# Side-chain changes in a minibinder against a Lachnospiraceae acyl carrier protein

The binder, an 87-residue minibinder, covered a mostly helical face of an acyl carrier protein from Lachnospiraceae. This surface combined exposed aliphatic side chains with serine, threonine and charged residues, and took in parts of the adjoining loops.

Target sequence: MCNLEKYDEIFVDVFSIEEKNLNENIVRGAVKDWDSLGHVKLITTIEDVFNIMFDTEDILEFDSYDKGKEILKKYNITV

Starting binder sequence: MKKKTKEEIEEEVKETFEKFEKQLKEFPERTRKRAMKRFVLMYSLDLAEEAESEEELKVAFEELMKLAQEIYRKFFGEDFPFESLFQ

A model of the two together, with the target as the first chain:
Amino acid sequence: MCNLEKYDEIFVDVFSIEEKNLNENIVRGAVKDWDSLGHVKLITTIEDVFNIMFDTEDILEFDSYDKGKEILKKYNITV
Amino acid sequence: MKKKTKEEIEEEVKETFEKFEKQLKEFPERTRKRAMKRFVLMYSLDLAEEAESEEELKVAFEELMKLAQEIYRKFFGEDFPFESLFQ
Repeated sequence: MCNLEKYDEIFVDVFSIEEKNLNENIVRGAVKDWDSLGHVKLITTIEDVFNIMFDTEDILEFDSYDKGKEILKKYNITV
Repeated sequence: MKKKTKEEIEEEVKETFEKFEKQLKEFPERTRKRAMKRFVLMYSLDLAEEAESEEELKVAFEELMKLAQEIYRKFFGEDFPFESLFQ
């Protein structure tokens, strides 16, 4: 499975949203289940899937589907 | 504008920690300390953003710190590392 498919599946699973709706509008303030608990699930699952460890600044800045793709570049993961 | 009582704030924080505690058992054991620290960090920032008064913030943070310590000791037998929370 390619990196984008892995990334998308995590969002689908954690937030119960349809893959076709994954776009620039998927931001923390607009997603029902993206509270503190959902955020930790998202971050920890991404780390486990891609075998990385986000630093604190990146965790705090990770507030959207698109921002997450940008942050992952720092960790040499292109989605 | 309706203000939350102390009891309402404490119950809200307690319910959130109970949900997190349930999910913590589902994380791989090696990730649980890290997940706990991140949850406390993120939730503290959410509480700070949501508080409408200094009193609400104080009540919420006192309950958060109490529950973080209780749960961390329960799962790991250690004090919660509040000093490293923002590092």

All structures and binding effects described here were computed and would need experimental confirmation. Each trial was made on, and compared with, the best design at that point, called the template. Changed residues always belonged to the binder.

## Trial 1: Phe27→Lys and Phe39→Lys

Phe27, in a loop, lay against the target's Val40, Lys41 and Thr44, and Phe39, in helix 2, against its Ser36. The predicted interface of the double variant was far worse than the template's, and neither change was kept. No reliable binding pose emerged. Exchanging two rings for charged chains probably removed nonpolar cover, although their separate effects were unknown.

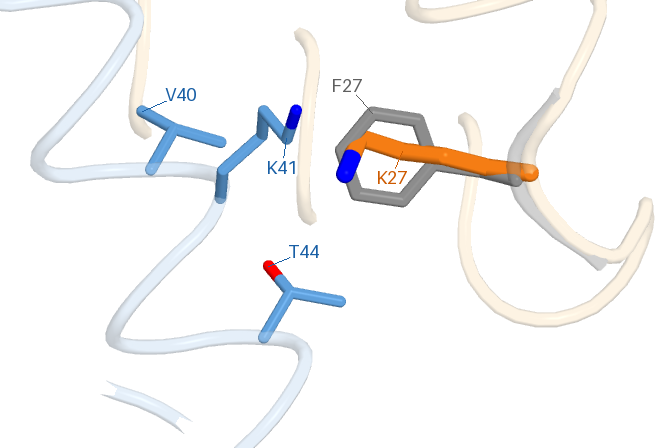
Phe27→Lys, overlaid on the template's pose near target Val40, Lys41 and Thr44, with the old side chain gray, the new one orange and target residues blue. Here and below, any dashes link polar atoms that lie close in one sampled model; the discussion ignores those that don't recur across predictions.

## Trial 2: Thr31→Lys

Thr31, in helix 2, rested on the target's Thr44. The change was predicted to enhance affinity, and the variant became the template. Lys31 formed a salt bridge with target Asp48, which binder Arg30 gave up. Binder Gln23 gained a hydrogen bond to the target's Leu37 backbone, while Phe27 left target Lys41. Position 31 may have been better placed than position 30 to pair with the acid.

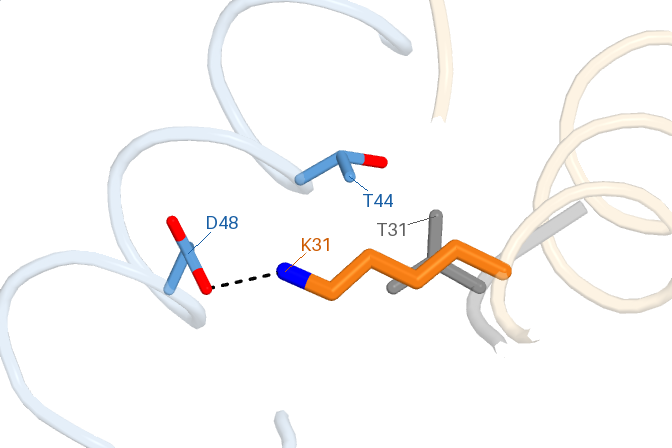
Thr31→Lys with target Thr44 and Asp48.

## Trial 3: Lys37→Phe

Lys37, in helix 2, had no lasting contact with the target. Predicted binding stayed about where it was, and the template was retained. Phe37 likewise found no partner, which probably explained the indifference, although binder Arg34 lost its salt bridge with target Glu47.

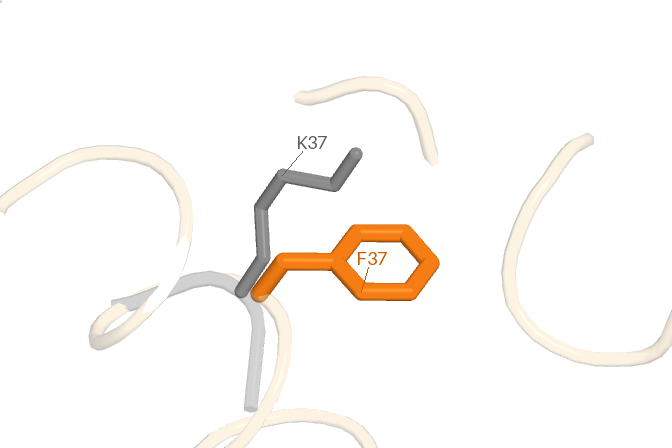
Lys37→Phe, with no target residue close enough to be drawn.

## Trial 4: Leu41→Val

Leu41, in helix 2, only grazed the target's Thr56 and Leu60. The computed effect on binding was strongly unfavorable, and the change was discarded. Val41 kept just a faint contact with Leu60. So small a loss hardly explained the penalty; the shorter, β-branched valine, which suits helices less well, may have disturbed the binder's own structure.

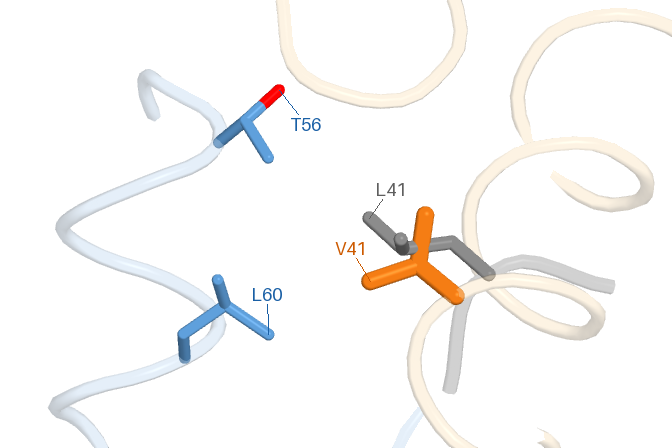
Leu41→Val with target Thr56 and Leu60.

## Trial 5: Phe27→Tyr

Phe27 now lay against the target's Val40 and Thr44. With tyrosine in its place, binding was expected to strengthen, and the change was carried forward. Tyr27 covered the same residues, so the contacts did not account for the gain. A ring bearing a hydroxyl may have suited this partly polar patch.

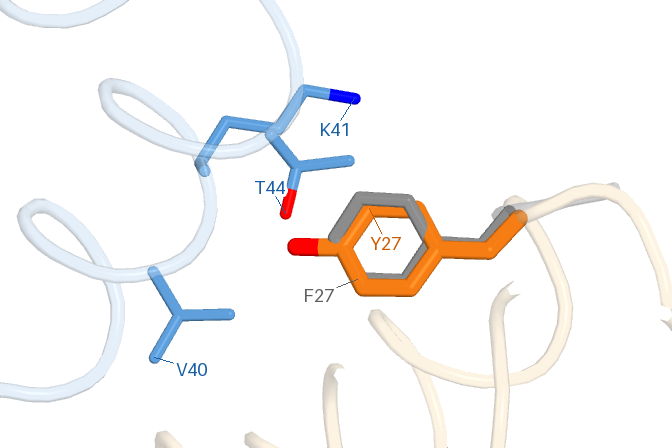
Phe27→Tyr with target Val40, Lys41 and Thr44.

## Trial 6: Leu45→Met

Leu45, in helix 2, made marginal contact with the target's Leu60. The variant underperformed the template in the prediction and was set aside. Met45 sat more fully against Leu60, but the binder's terminal Gln87 lost its backbone hydrogen bond to target Thr56. That loss, or the cost of ordering a flexible methionine, may have outweighed the closer packing.

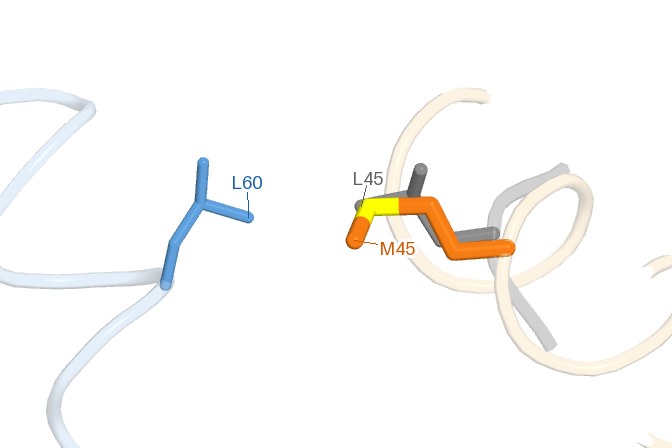
Leu45→Met with target Leu60.

## Trial 7: Phe20→Tyr, Gln23→Lys and Glu26→Leu

In helix 1, Phe20 brushed the target's Leu37 and Val40, Gln23 lay against Leu37 and hydrogen-bonded to its backbone, and Glu26 had no regular partner. The modelled interface was much poorer than the template's, and all three changes were dropped. The variant could not be placed on the target with confidence. A hydroxyl and a positive charge may have been ill suited to this nonpolar patch beside target Lys41, but no change was tested alone.

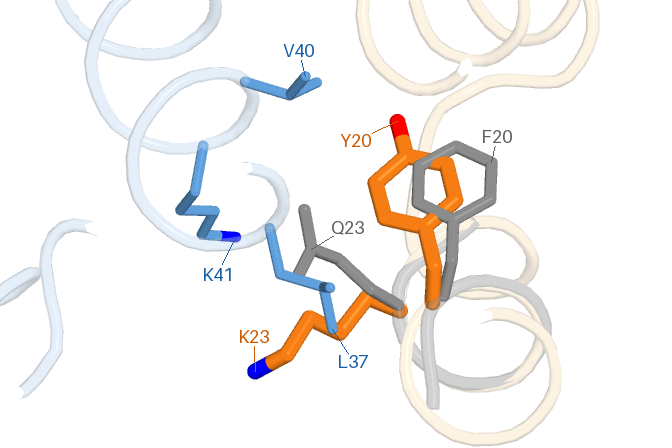
Phe20→Tyr and Gln23→Lys, overlaid on the template's pose near target Leu37, Val40 and Lys41.

## Trial 8: Glu26→Phe and Asp46→Glu

Glu26 did not engage the target, whereas Asp46, in helix 2, formed a salt bridge with target Arg28 and a hydrogen bond with Ser36. The pair was predicted to reduce affinity and was not adopted. Phe26 remained out of contact. Glu46 hydrogen-bonded to the side chain and backbone of Ser36 but no longer paired with Arg28. The extra methylene plausibly misplaced the carboxylate, though an effect of Phe26 could not be excluded.

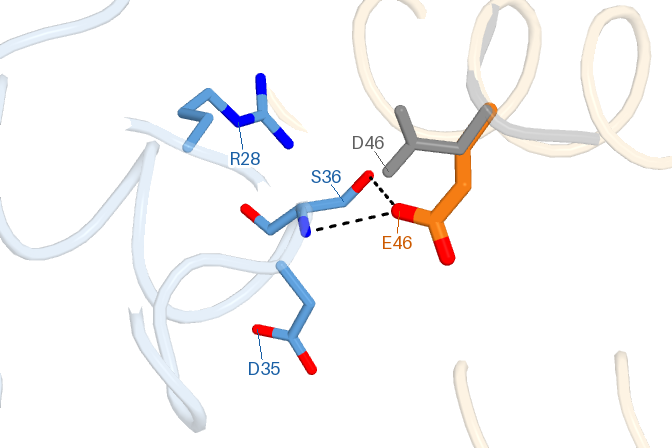
Asp46→Glu with target Arg28, Asp35 and Ser36.

## Trial 9: Phe39→His and Leu41→Phe

Phe39 covered the target's Ser36 and Leu37, and Leu41 met its Leu60. Predicted binding became far worse, and the template stood. His39 lay against Leu37 and Val40, while Phe41 still met Leu60. Binder Gln23, Glu26 and Arg38 gained contacts around target Val40 and Lys41, but hydrogen bonds to target Ser36 and to the Leu37 and Phe54 backbones disappeared. The more polar ring at 39, the bulkier residue at 41, or both may have shifted the binder.

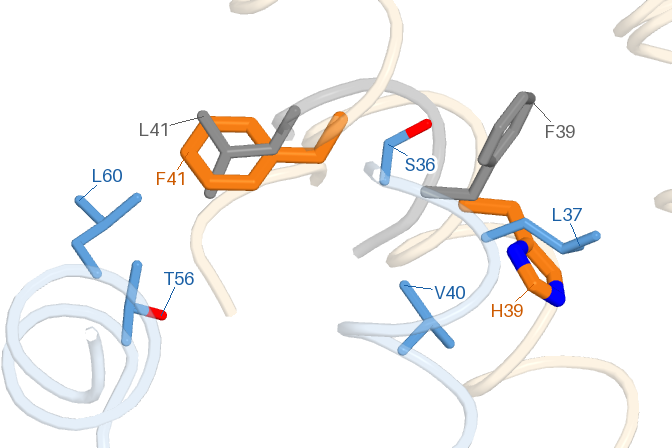
Phe39→His and Leu41→Phe with target Ser36, Leu37, Val40, Thr56 and Leu60.

## Trial 10: Arg32→Gln and Glu49→Lys

Neither Arg32 nor Glu49, both in helix 2, contacted the target consistently. The computed effect on binding was favorable, and both changes entered the template. Gln32 and Lys49 also stayed clear of the target, leaving the gain unexplained by contacts. Redistributed surface charge may have acted indirectly.

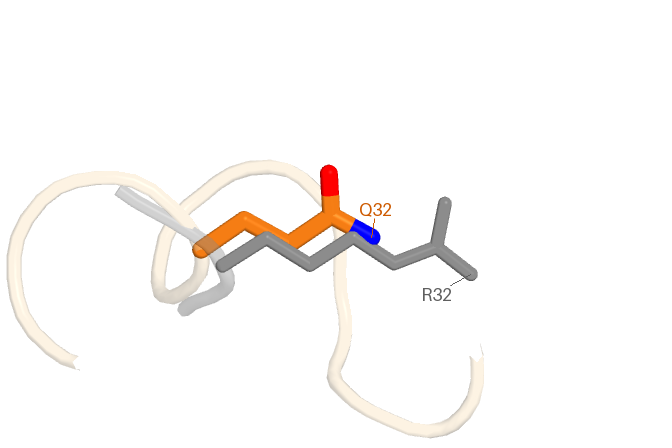
Arg32→Gln, with no target residue within drawing range.

## Trial 11: Phe20→Ile, Leu41→Gly and Phe86→Tyr

Phe20 rested on the target's Leu37 and Leu41 on its Leu60, while Phe86, in the terminal loop, grazed its Thr56. Binding was expected to weaken, and the changes were discarded. Ile20 and Tyr86 preserved their predecessors' contacts, but Gly41 had none, and binder Met42 lost its backbone hydrogen bond to target Ser36. Glycine, which offers no side chain and destabilizes helices, was a likely but unproven contributor.

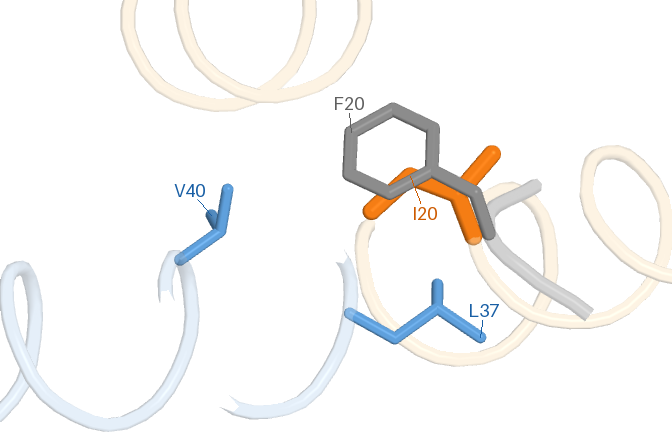
Phe20→Ile with target Leu37 and Val40.

## Trial 12: Tyr27→Leu, Arg38→Tyr and Lys49→Glu

Tyr27 covered the target's Val40 and Thr44. Arg38, in helix 2, formed a salt bridge with target Glu47, hydrogen-bonded to the Phe54 backbone and lay against Ile59; Lys49 had no partner. The variant was predicted to underperform the template, which was retained. Leu27 lost steady contact, and Glu49 made none. Tyr38 packed against Ile43 and Ile59 and hydrogen-bonded to Glu47. Losing the ring at 27 may have mattered, but Tyr38 or the reversal of the earlier change at 49 could also have contributed.

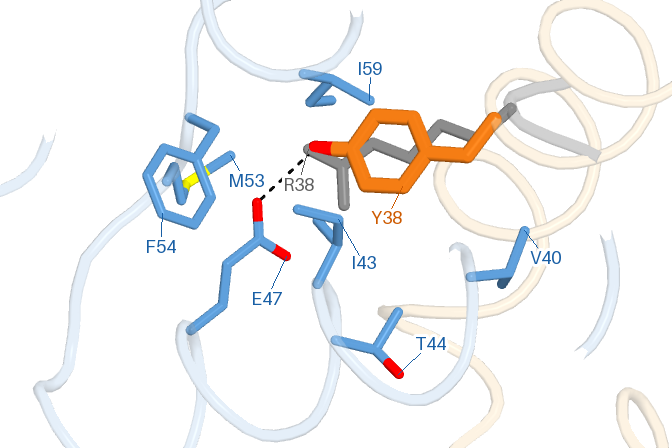
Arg38→Tyr with target residues including Ile43, Glu47, Phe54 and Ile59.

## Trial 13: Gln23→Met

Gln23 lay against the target's Leu37 and hydrogen-bonded to its backbone. The predicted interface was about equal to the template's, and the change was not retained here. Met23 moved onto target Val40 and Lys41, where nonpolar packing apparently compensated for the lost bond.

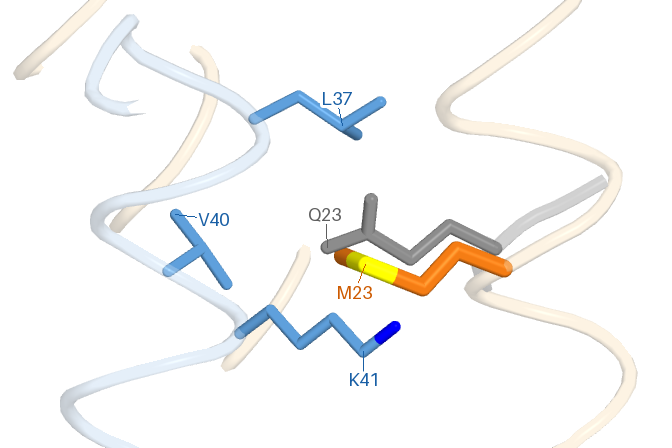
Gln23→Met with target Leu37, Val40 and Lys41.

## Trial 14: Gln23→Met, Arg38→Ile and Glu55→Lys

Gln23 still engaged the target's Leu37, and Arg38 its Glu47, Phe54 and Ile59. Glu55, in helix 3, had no stable target contact. The combination was predicted to enhance affinity and became the template.

Met23 lay against Leu37 and Val40, and Ile38 against Val40, Ile43 and Ile59; Lys55 remained out of contact. Binder Phe20 and Phe39 also reached Val40, and Tyr27 gained a hydrogen bond to target Thr44, although Met42 lost its bond to target Ser36. A more continuous nonpolar layer around Val40 probably outweighed the lost polar bonds. Met23 alone had been neutral, which suggested that Ile38, Lys55 or their combination with it was needed.

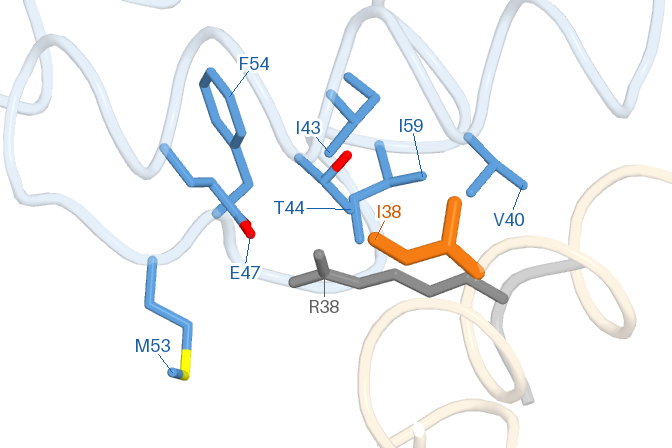
Arg38→Ile with target residues including Val40, Ile43, Glu47 and Ile59.

## Trial 15: Arg34→Pro

Arg34, in helix 2, formed a salt bridge with the target's Glu47, lay against Met53 and hydrogen-bonded to the Phe54 backbone. Modelled binding got worse, and arginine was kept. Pro34 maintained none of these interactions. Packing was also lost from binder Phe20, Met23 and Leu41, suggesting that proline both removed an anchor and distorted the helix.

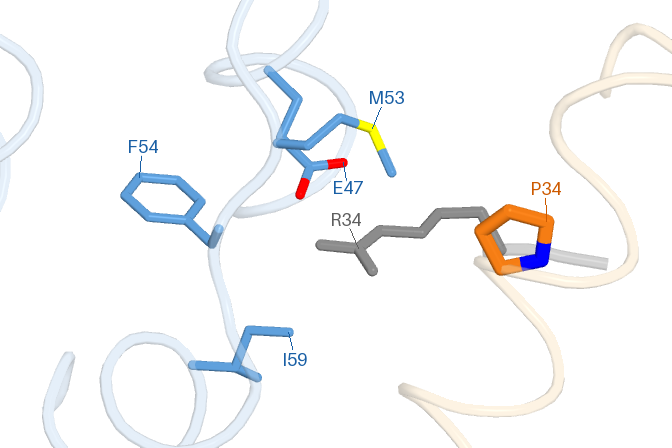
Arg34→Pro with target Glu47, Met53, Phe54 and Ile59.

## Trial 16: Glu11→Lys and Phe86→Tyr

Glu11, in helix 1, did not engage the target, and Phe86 only skimmed its Thr56. The computed effect on binding was neutral, and neither change was adopted. The new residues behaved like the old, while binder Lys31 added packing against target Asp48. Both positions were probably too peripheral to matter much.

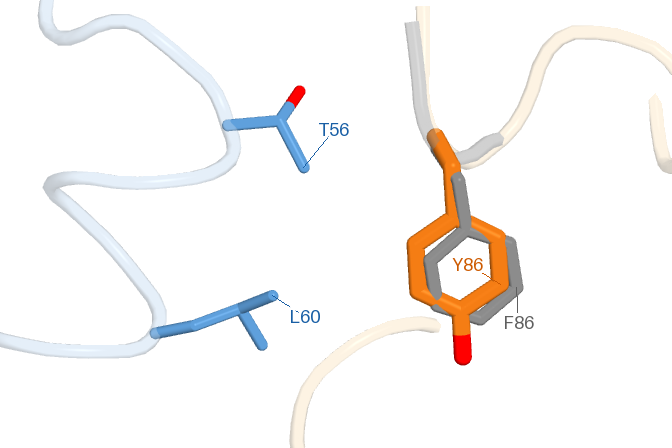
Phe86→Tyr with target Thr56 and Leu60.

## Trial 17: Ala60→Gly

Ala60, in helix 3, had no persistent target contact. Binding was expected to remain essentially unchanged, and the template was left as it was. Gly60 was also out of contact, and any cost to the helix was evidently too small to show.

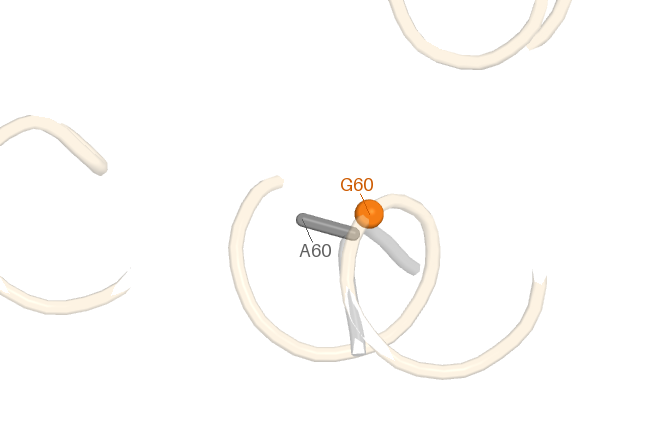
Ala60→Gly, with no target residue near enough to be shown.

## Trial 18: Lys19→Arg

Lys19, in helix 1, lightly touched the target's Leu37. The variant was predicted to perform like the template and was not carried forward. Arg19 packed against Leu37 and formed a salt bridge with target Asp35. An ion pair at the interface edge may have gained little over the same charges solvated by water.

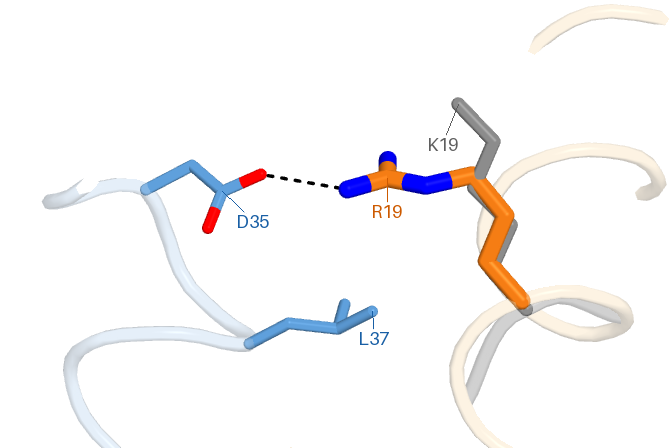
Lys19→Arg with target Asp35 and Leu37.

## Final design and target preferences

The best design came from trial 14 and carried Gln23→Met, Phe27→Tyr, Thr31→Lys, Arg32→Gln, Arg38→Ile, Glu49→Lys and Glu55→Lys. Its interface was modelled with confidence, and its predicted binding was far better than that of the starting design.

Final binder sequence: MKKKTKEEIEEEVKETFEKFEKMLKEYPERKQKRAMKIFVLMYSLDLAKEAESEKELKVAFEELMKLAQEIYRKFFGEDFPFESLFQ

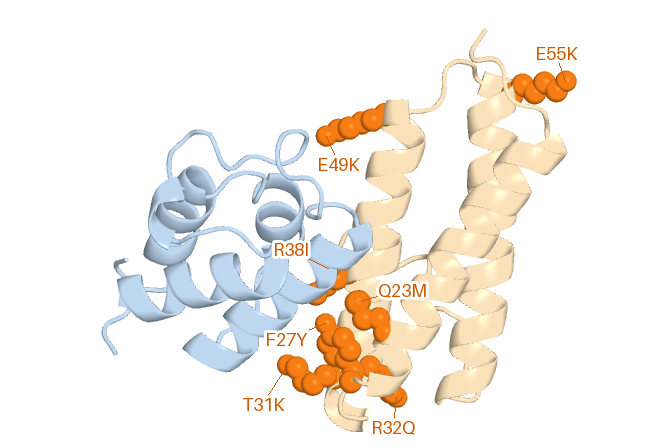
The final complex, with the target pale blue, the binder pale orange and side chains that differ from the start as orange spheres.

The predictions favored nonpolar cover over the target's Leu37, Val40, Ile43, Ile59 and Leu60. Binder Phe20, Met23 and Phe39 surrounded Leu37 and Val40, Ile38 spanned Val40, Ile43 and Ile59, and Leu41, Met42 and Leu45 covered Leu60. Leucine appeared the best fit tested at 41, since every variant that replaced it fared worse, and it was preferred to methionine at 45.

Around this core, the models favored precisely placed polar groups: tyrosine at binder position 27 for target Thr44, lysine at 31 for Asp48, arginine at 34 for Glu47 and the Phe54 backbone, and aspartate at 46 for Arg28 and Ser36. The binder backbone added hydrogen bonds from Tyr43 to target Ser36 and from Gln87 to target Thr56.

The predictions argued against proline at 34 and, less directly because the changes came in groups, against losing the ring at 27, placing polar or charged side chains at 20 and 39, or lengthening the acid at 46. An added contact at the edge did not by itself improve predicted binding.